Substitutions in a nanobody against a Streptomyces HEAT repeat protein

The target was a HEAT repeat-containing protein from Streptomyces, possibly a single domain of it: MSSFFDRSRNLTVIRDVDVACTQLEQALADADPTLVPGLQHALDLLRNLPSSEEDLTTEWARGVLAAAGVDPKHEVRATKALRDAKPELSLAAAVEIAKKVAR

The starting nanobody, numbered sequentially along its chain, was: QVQLQESGGGVVGPGGSLRLACAFSGRTFGLLAMAWFRQTPGEERDFVAAIYRLFGSTSYGDFVEGRFTITRDNAKNTVNLQMNFLKPEDTADYYCAAILPVSGGRAKHYWGQGTQVTVSS

The two are predicted to dock like this:
């Protein structure tokens, strides 16, 4: 699936999670030994978050449809809600995203 | 568990402005969105506005017509709704909601207690 945002096809996504992971890794390098297990556990939790462009797009879309009270299987309403939240989405991209959330 | 507390409601004349705030705390990991809804007696809650965790995205109900702006302050853990050009039709209980994922690809709304907005002459 190509990105649902034209800019996101050409966009390097730097997630706050990636920045947080880098900071935790730096903290681990200098950490008091009593803090290491907690810092490592936090790092493991962040690394297990969804990170693919498809996962992020689906996560965003799930939030949009939930806020609008729209059943993802109702393709027309779902497509409208997604395009209202991100007007630069093409109709085709919004339809494909809605189908993925509906699965 | 998410905890939500709204403030900023009150009485204002037509054309006036109010700023609602929602303080949130507790378990917000994986938060999909923060949102505002409104409700008049005997009716279902109407969607007002949402701000999503990802892509800097926001949504507004059609009746907002550009009059309201939702913002989030991550440092203060608050979500705000700036309401301008208020009309009598905007009179309602306003609820803050946190929207989190649950199993099966679904989402669950966690609600605040509500804050009353009354627009009258």
């Amino acid at each position: 699936m190509s990105s649902f945002f034209d800019r996101s096809r050409n966009l390097t996504v730097i997630r706050d999670v990636d920045v947080a992971c880098t900071q935790l890794e730096q903290a681990l390098a200098d950490a008091d030994p009593t803090l290491v297990p907690g810092l490592q556990h936090a790092l493991d939790l962040l690394r297990n978050l969804p990170s693919s462009e498809e996962d992020l797009t689906t996560e965003w879309a799930r939030g949009v449809l939930a806020a609008a009270g729209v059943d993802p299987k109702h393709e027309v309403r779902a497509t409208k809600a997604l395009r209202d939240a991100k007007p630069e989405l093409s109709l085709a991209a919004a339809v494909e995203i809605a189908k993925k959330v509906a699965r | 568990q998410v905890q939500l507390q709204e403030s900023g409601g009150g009485v204002v004349g037509p054309g006036g402005s109010l700023r609602l705030a929602c303080a949130f705390s507790g378990r917000t990991f994986g938060l999909l969105a923060m949102a505002w809804f409104r409700q008049t007696p005997g009716e279902e809650r109407d969607f007002v506005a949402a701000i999503y965790r990802l892509f800097g995205s926001t949504s507004y109900g059609d009746f907002v017509e550009g009059r309201f702006t939702i913002t989030r302050d991550n440092a203060k853990n608050t979500v705000n709704l700036q309401m301008n050009f208020l009309k009598p039709e905007d009179t309602a209980d306003y609820y803050c909601a946190a929207i989190l994922p649950v199993s099966g690809g679904r989402a669950k709304h966690y609600w605040g207690q509500g804050t009353q907005v009354t627009v009258s002459s």

All structures and binding outcomes here were computed predictions, with no experiment behind them.

Step 1 was R53Y/H109V, and the predicted change in binding was a large decrease. In the binder's CDR2, R53 had formed a salt bridge with target E59, while H109 in CDR3 had rested on target A66 and hydrogen-bonded to its backbone. The new side chains could form neither bond. The variant could not be placed reliably, and the starting design remained the incumbent.

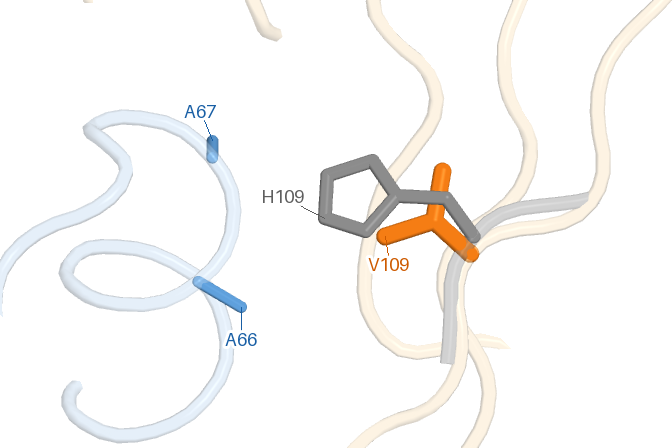
H109V near target A66 and A67, with the variant overlaid on the earlier pose, the old side chain gray, the new one orange and target residues blue. Dashes in these pictures mark polar contacts in a single prediction; the text follows the consensus of the predictions, so the two can differ.

In step 2, the F29I/S57A variant was predicted to be a far weaker binder than the incumbent. F29 in CDR1 had lain against target L46 and L49. S57 in CDR2 had packed against target W60 and hydrogen-bonded to both W60 and the backbone of target A85. Alanine lacks the hydroxyl for such bonds, a plausible cause, but no dependable pose emerged and the substitutions could not be judged separately.

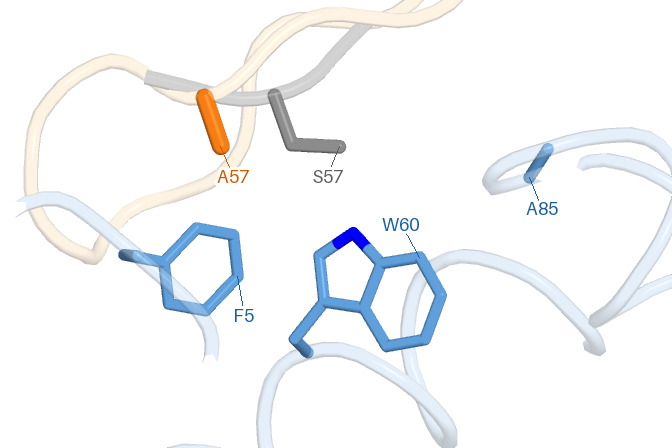
S57A with target F5, W60 and A85.

In step 3, S57F alone made predicted binding much weaker, again leaving the binder's position uncertain. Phenylalanine removed the hydroxyl and added a bulky ring. Together with the alanine result, this suggested that the space beside target W60 and A85 suited a small hydrogen-bonding side chain.

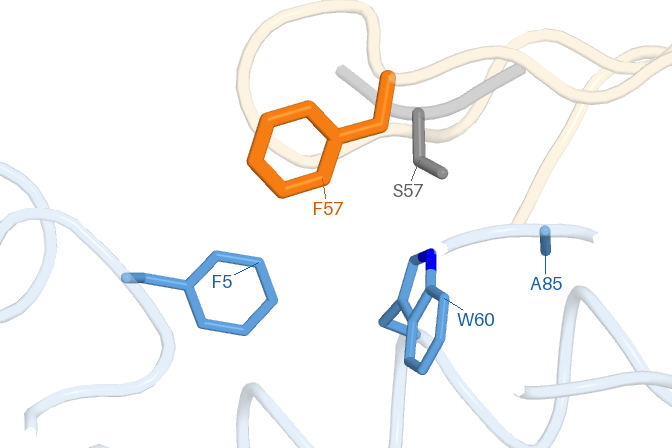
S57F with target F5, W60 and A85.

Step 4 brought P101S in CDR3, and modelled binding improved. Neither the proline nor the serine touched the target consistently, so contacts did not explain the gain. Releasing proline's constraint on the backbone may have let the loop settle differently. This variant became the incumbent.

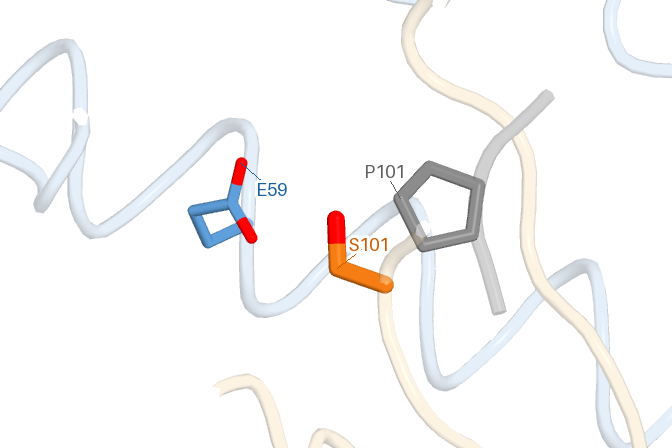
P101S with target E59.

After L54Y/H109F in step 5, the predicted interface was more stable. Y54 in CDR2 kept the leucine's contacts with target L56, E59 and W60, offering that helix a broader face. F109 still lay against target A66, though without the histidine's hydrogen bond. Binder F55 traded target F4 for T57, and binder I99 lost touch with target A66. Either new ring may have improved the packing, and both were carried forward.

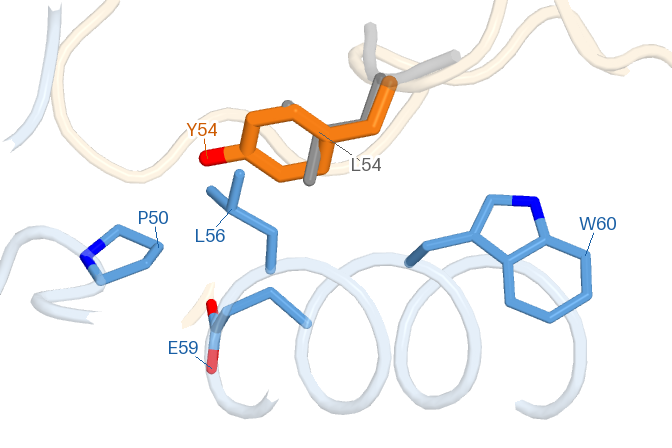
L54Y with target P50, L56, E59 and W60.

For K108R in step 6, the computed change in binding was negligible. This CDR3 position made no lasting contact with the target as lysine or arginine, and the positive charge was conserved. The incumbent stayed.

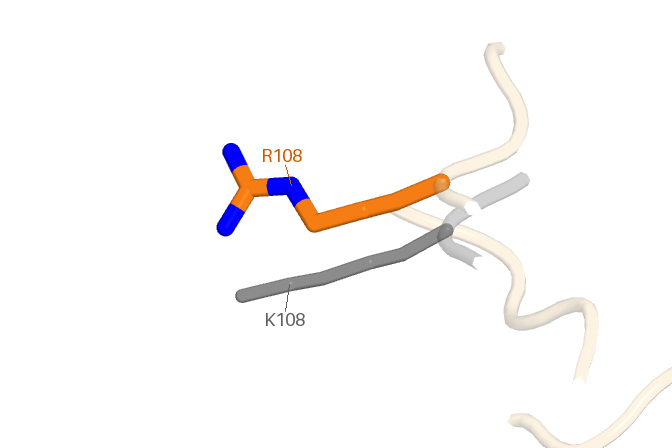
K108R, with no target residue near enough to draw.

The Y54D variant of step 7 was expected to bind far more weakly than the incumbent. The ring that had covered target L56, E59 and W60 gave way to a negative charge beside E59, so lost packing and repulsion probably acted together. The pose shifted: binder F29 moved from target L49 to I14, P50 and S51, and binder S57 lost its packing on target W60 and its bond to A85.

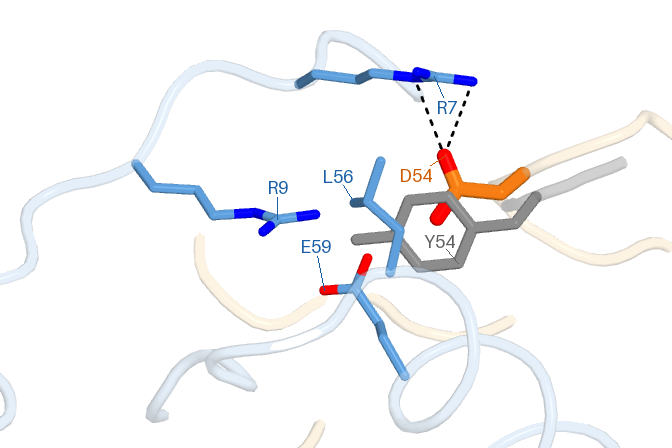
Y54D with target R7, R9, L56 and E59, the old binder overlaid on the new pose.

In step 8, T58L/G105W weakened predicted binding. Position 58 in CDR2 only grazed target D84 and A85, before and after. In CDR3, G105 had made a backbone hydrogen bond to target R62. The tryptophan instead reached target D71, P72 and V101, while binder G104 took up the bond to R62. The added contacts brought no net benefit, perhaps because the loop had to rearrange, and the pair was dropped.

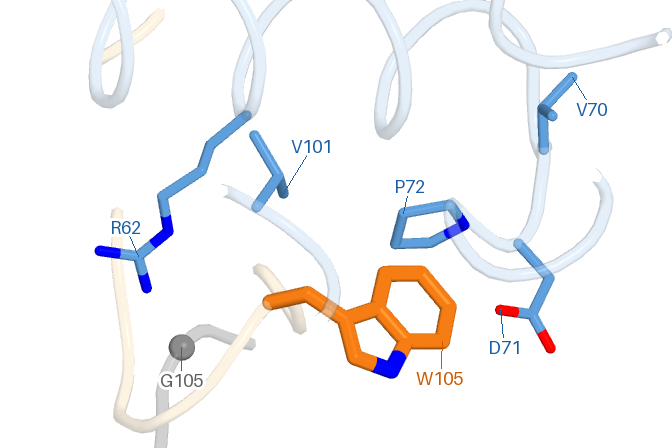
G105W with target R62, D71, P72 and V101.

With Y52F/F55H in step 9, modelled binding worsened sharply and no trustworthy pose was found. Both positions lay in CDR2, where Y52 had covered target W60, G63, V64 and A67, and F55 had covered target L56, T57, W60 and K86. One substitution removed a hydroxyl and the other introduced a smaller, more polar ring. Either could have disturbed the fit around W60.

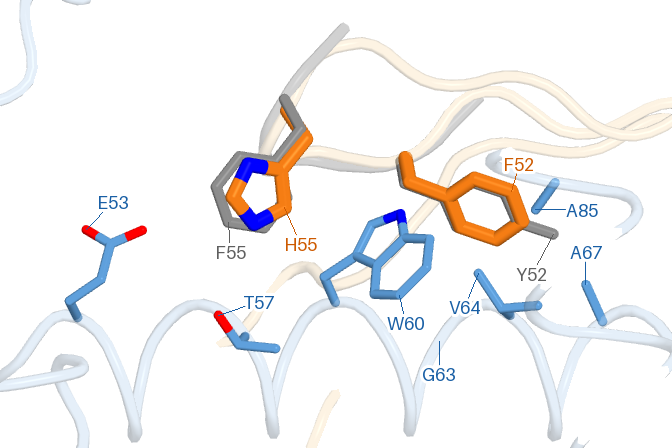
Y52F/F55H with target residues including T57, W60, G63, V64 and A67.

The predicted interface after R53M/Y54S in step 10 was less stable. Binder R53 by then only brushed target L49, and methionine found no regular partner. S54 hydrogen-bonded to the backbone of target L56 and still touched L56 and W60, but no longer E59. Binder Y52 lost target A67, and binder S57 lost its W60 packing and A85 bond. New contacts from binder F37 and S59 evidently did not compensate.

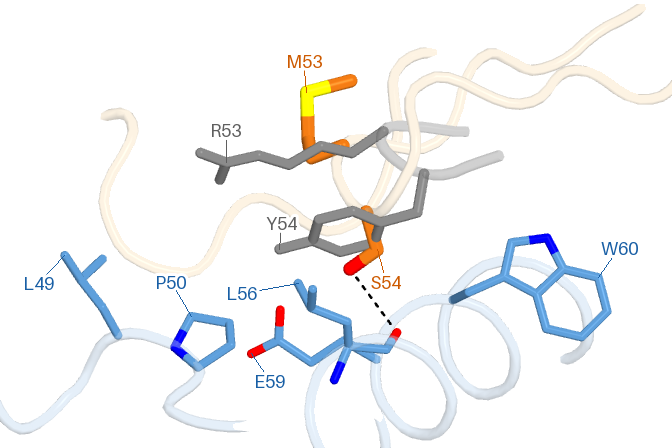
R53M/Y54S with target L49, P50, L56, E59 and W60.

For Y54S/I99V in step 11, the computed change was a large decrease in binding. In CDR3, the shorter V99 left target A67 and only skimmed A66. S54 touched target W60 and hydrogen-bonded to E59, and binder R53 regained its salt bridge, yet Y52 and S57 suffered the same losses as in step 10. Every small residue tried at 54 had now loosened S57, suggesting that bulk there helped seat CDR2.

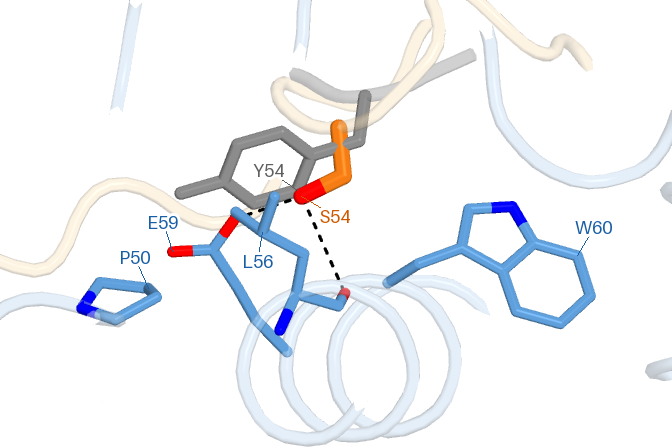
Y54S with target P50, L56, E59 and W60.

In step 12, the M34I/A107T variant was predicted to bind more strongly than the incumbent. Position 34 in CDR1 stayed clear of the target. In CDR3, A107 had scarcely reached target A66, whereas the larger, branched threonine packed against both R62 and A66. That was the visible explanation, although I34 could have helped from within the fold. The pair entered the incumbent.

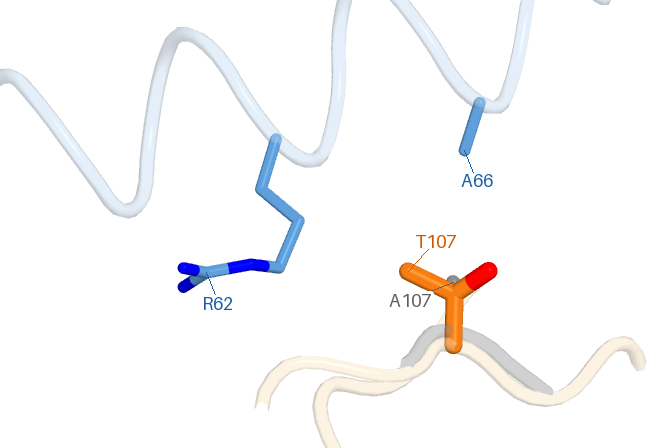
A107T with target R62 and A66.

In step 13, F29S/L100T made essentially no difference to predicted binding, and was not kept. Serine gave up F29's contact with target L49, while position 100 in CDR3 had no stable contact either way. The L49 contact therefore seemed dispensable, which pointed toward S57A as the likelier problem in step 2.

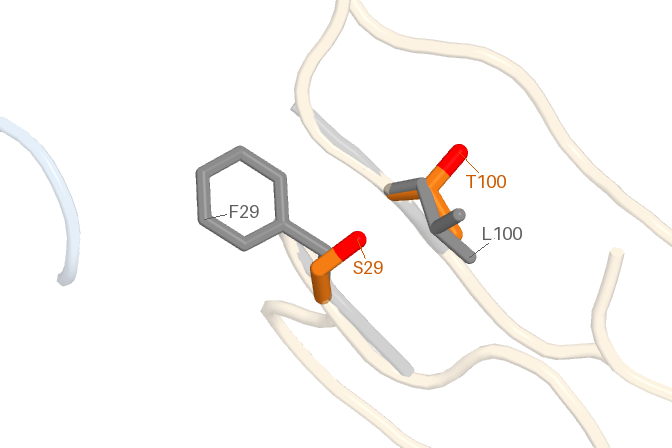
F29S/L100T, with no target residue near enough to draw.

Step 14 introduced F55Y/F109V, and modelled binding worsened. Y55 kept the phenylalanine's contacts, reached target N10 and hydrogen-bonded to target E53 and T57, while binder Y54 gained target P50. V109, however, lost contact with target A66. That loss may have outweighed the gains, although a hydroxyl at 55 could also have been costly to bury.

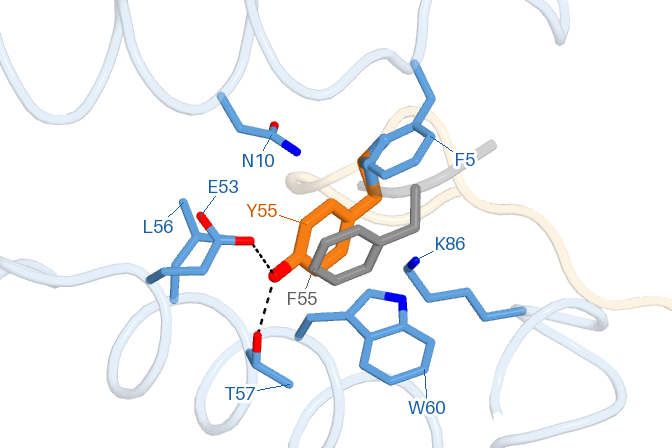
F55Y with target residues including N10, E53, L56, T57, W60 and K86.

After F29S/G30N in step 15, the predicted interface was about as stable as before. The binder again let go of target L49, and neither glycine nor asparagine at 30 engaged the target. This part of CDR1 appeared tolerant of polar residues, but the incumbent stayed.

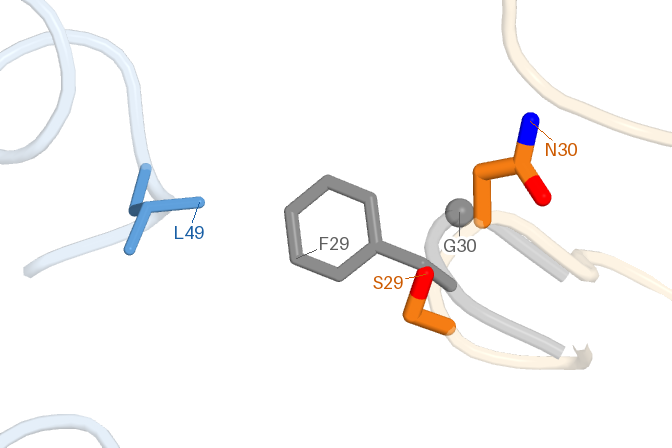
F29S/G30N with target L49.

For L100T/S103P in step 16, the computed change in binding was close to none. T100 remained away from the target, and proline at 103 in CDR3 made only a glancing contact with target N48, where serine had made none. Neither was adopted.

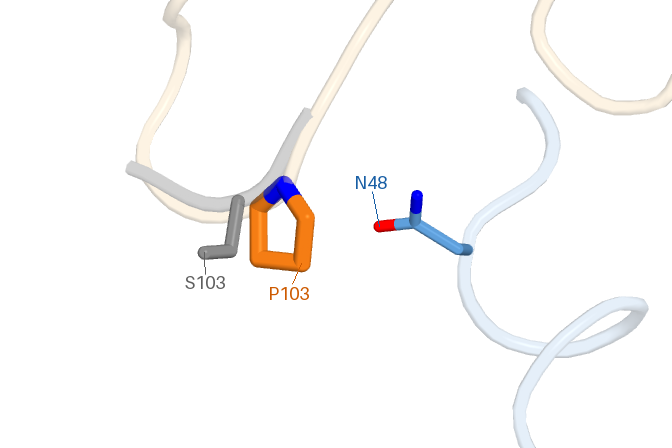
S103P with target N48.

The F29S/S103P variant of step 17 was predicted to bind about as well as the incumbent, which was retained. The contact with target L49 disappeared once more, and this time P103 had no consistent partner. Both positions seemed peripheral.

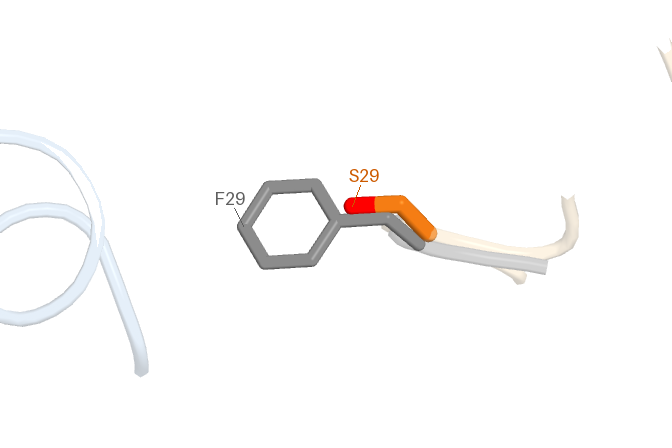
F29S, with no target residue near enough to draw.

In step 18, T58D/S101D made expected binding weaker. Position 58 remained marginal, with aspartate just reaching target A85. In the incumbent, S101 by now hydrogen-bonded to target E59. D101 formed a salt bridge with target R62 but placed its charge beside E59, and binder G105 and T107 both lost their contacts with R62. The new bridge plausibly cost more than it gave.

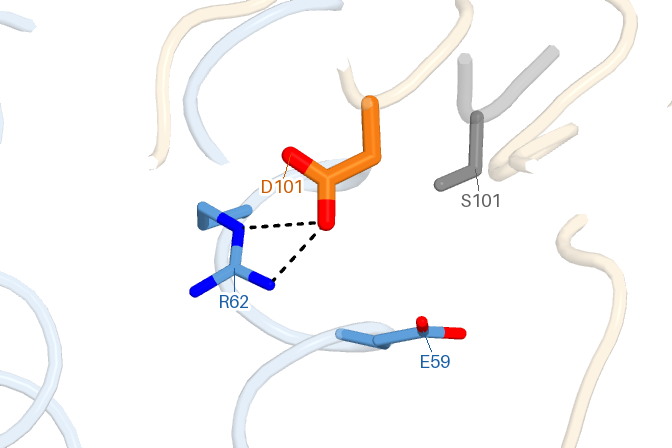
S101D with target E59 and R62.

With F55N in step 19, predicted binding worsened. The phenylalanine had spanned target L56, T57, W60 and K86, whereas asparagine touched only W60, to which it hydrogen-bonded. Binder S57 again lost its W60 packing and A85 bond. A small polar group apparently could not replace the broad nonpolar ring.

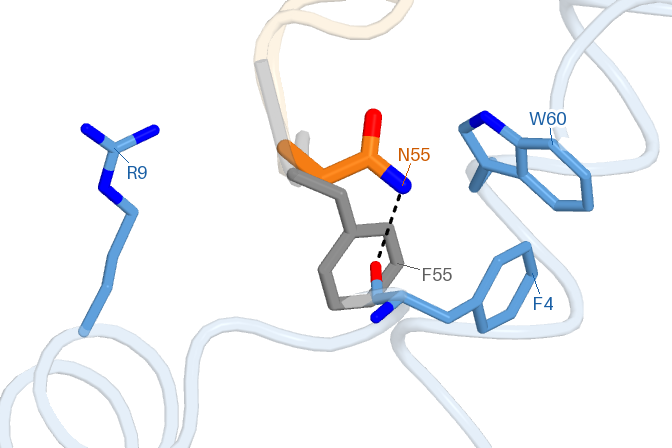
F55N with target F4, R9 and W60.

The best design overall was the incumbent from step 12, carrying M34I/L54Y/P101S/A107T/H109F. It was predicted to bind far better than the starting design, with moderate confidence in the modelled interface.

Its sequence was: QVQLQESGGGVVGPGGSLRLACAFSGRTFGLLAIAWFRQTPGEERDFVAAIYRYFGSTSYGDFVEGRFTITRDNAKNTVNLQMNFLKPEDTADYYCAAILSVSGGRTKFYWGQGTQVTVSS

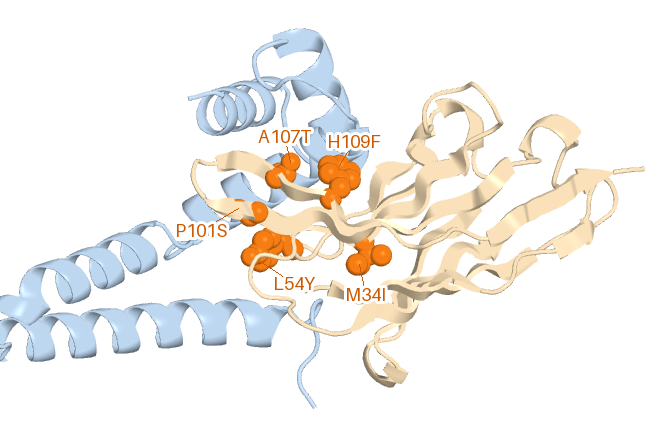
The whole final complex, with the target pale blue, the binder pale orange and side chains that differ from the start as orange spheres.

The predictions favored a binder that covered the target helix running from L56 to A67, with CDR2 gathered around target W60. There they preferred tyrosine at binder 52 and 54, phenylalanine at 55 and a small hydrogen-bonding serine at 57. The evidence was most direct at 54, 55 and 57, where single substitutions each lowered predicted binding.

In CDR3, the favored arrangement was a neutral serine at 101 beside target E59, glycine at 105 and threonine at 107 against target R62, and isoleucine at 99 and phenylalanine at 109 over target A67 and A66. Apart from serine 101, these preferences rested on paired substitutions. Binder F47 also lay against target A67, and binder L31, I51, R53, R72 and N74 met target S3 to F5, but those contacts were not tested in isolation.

Binder positions 29, 30, 100, 103 and 108 tolerated the changes that left the core intact. The predictions argued against negative charge near target E59, shrinking the rings at binder 54 and 55, replacing serine 57 and, less certainly, valine at 109. New hydrogen bonds and salt bridges did not pay off when established packing was lost along with them.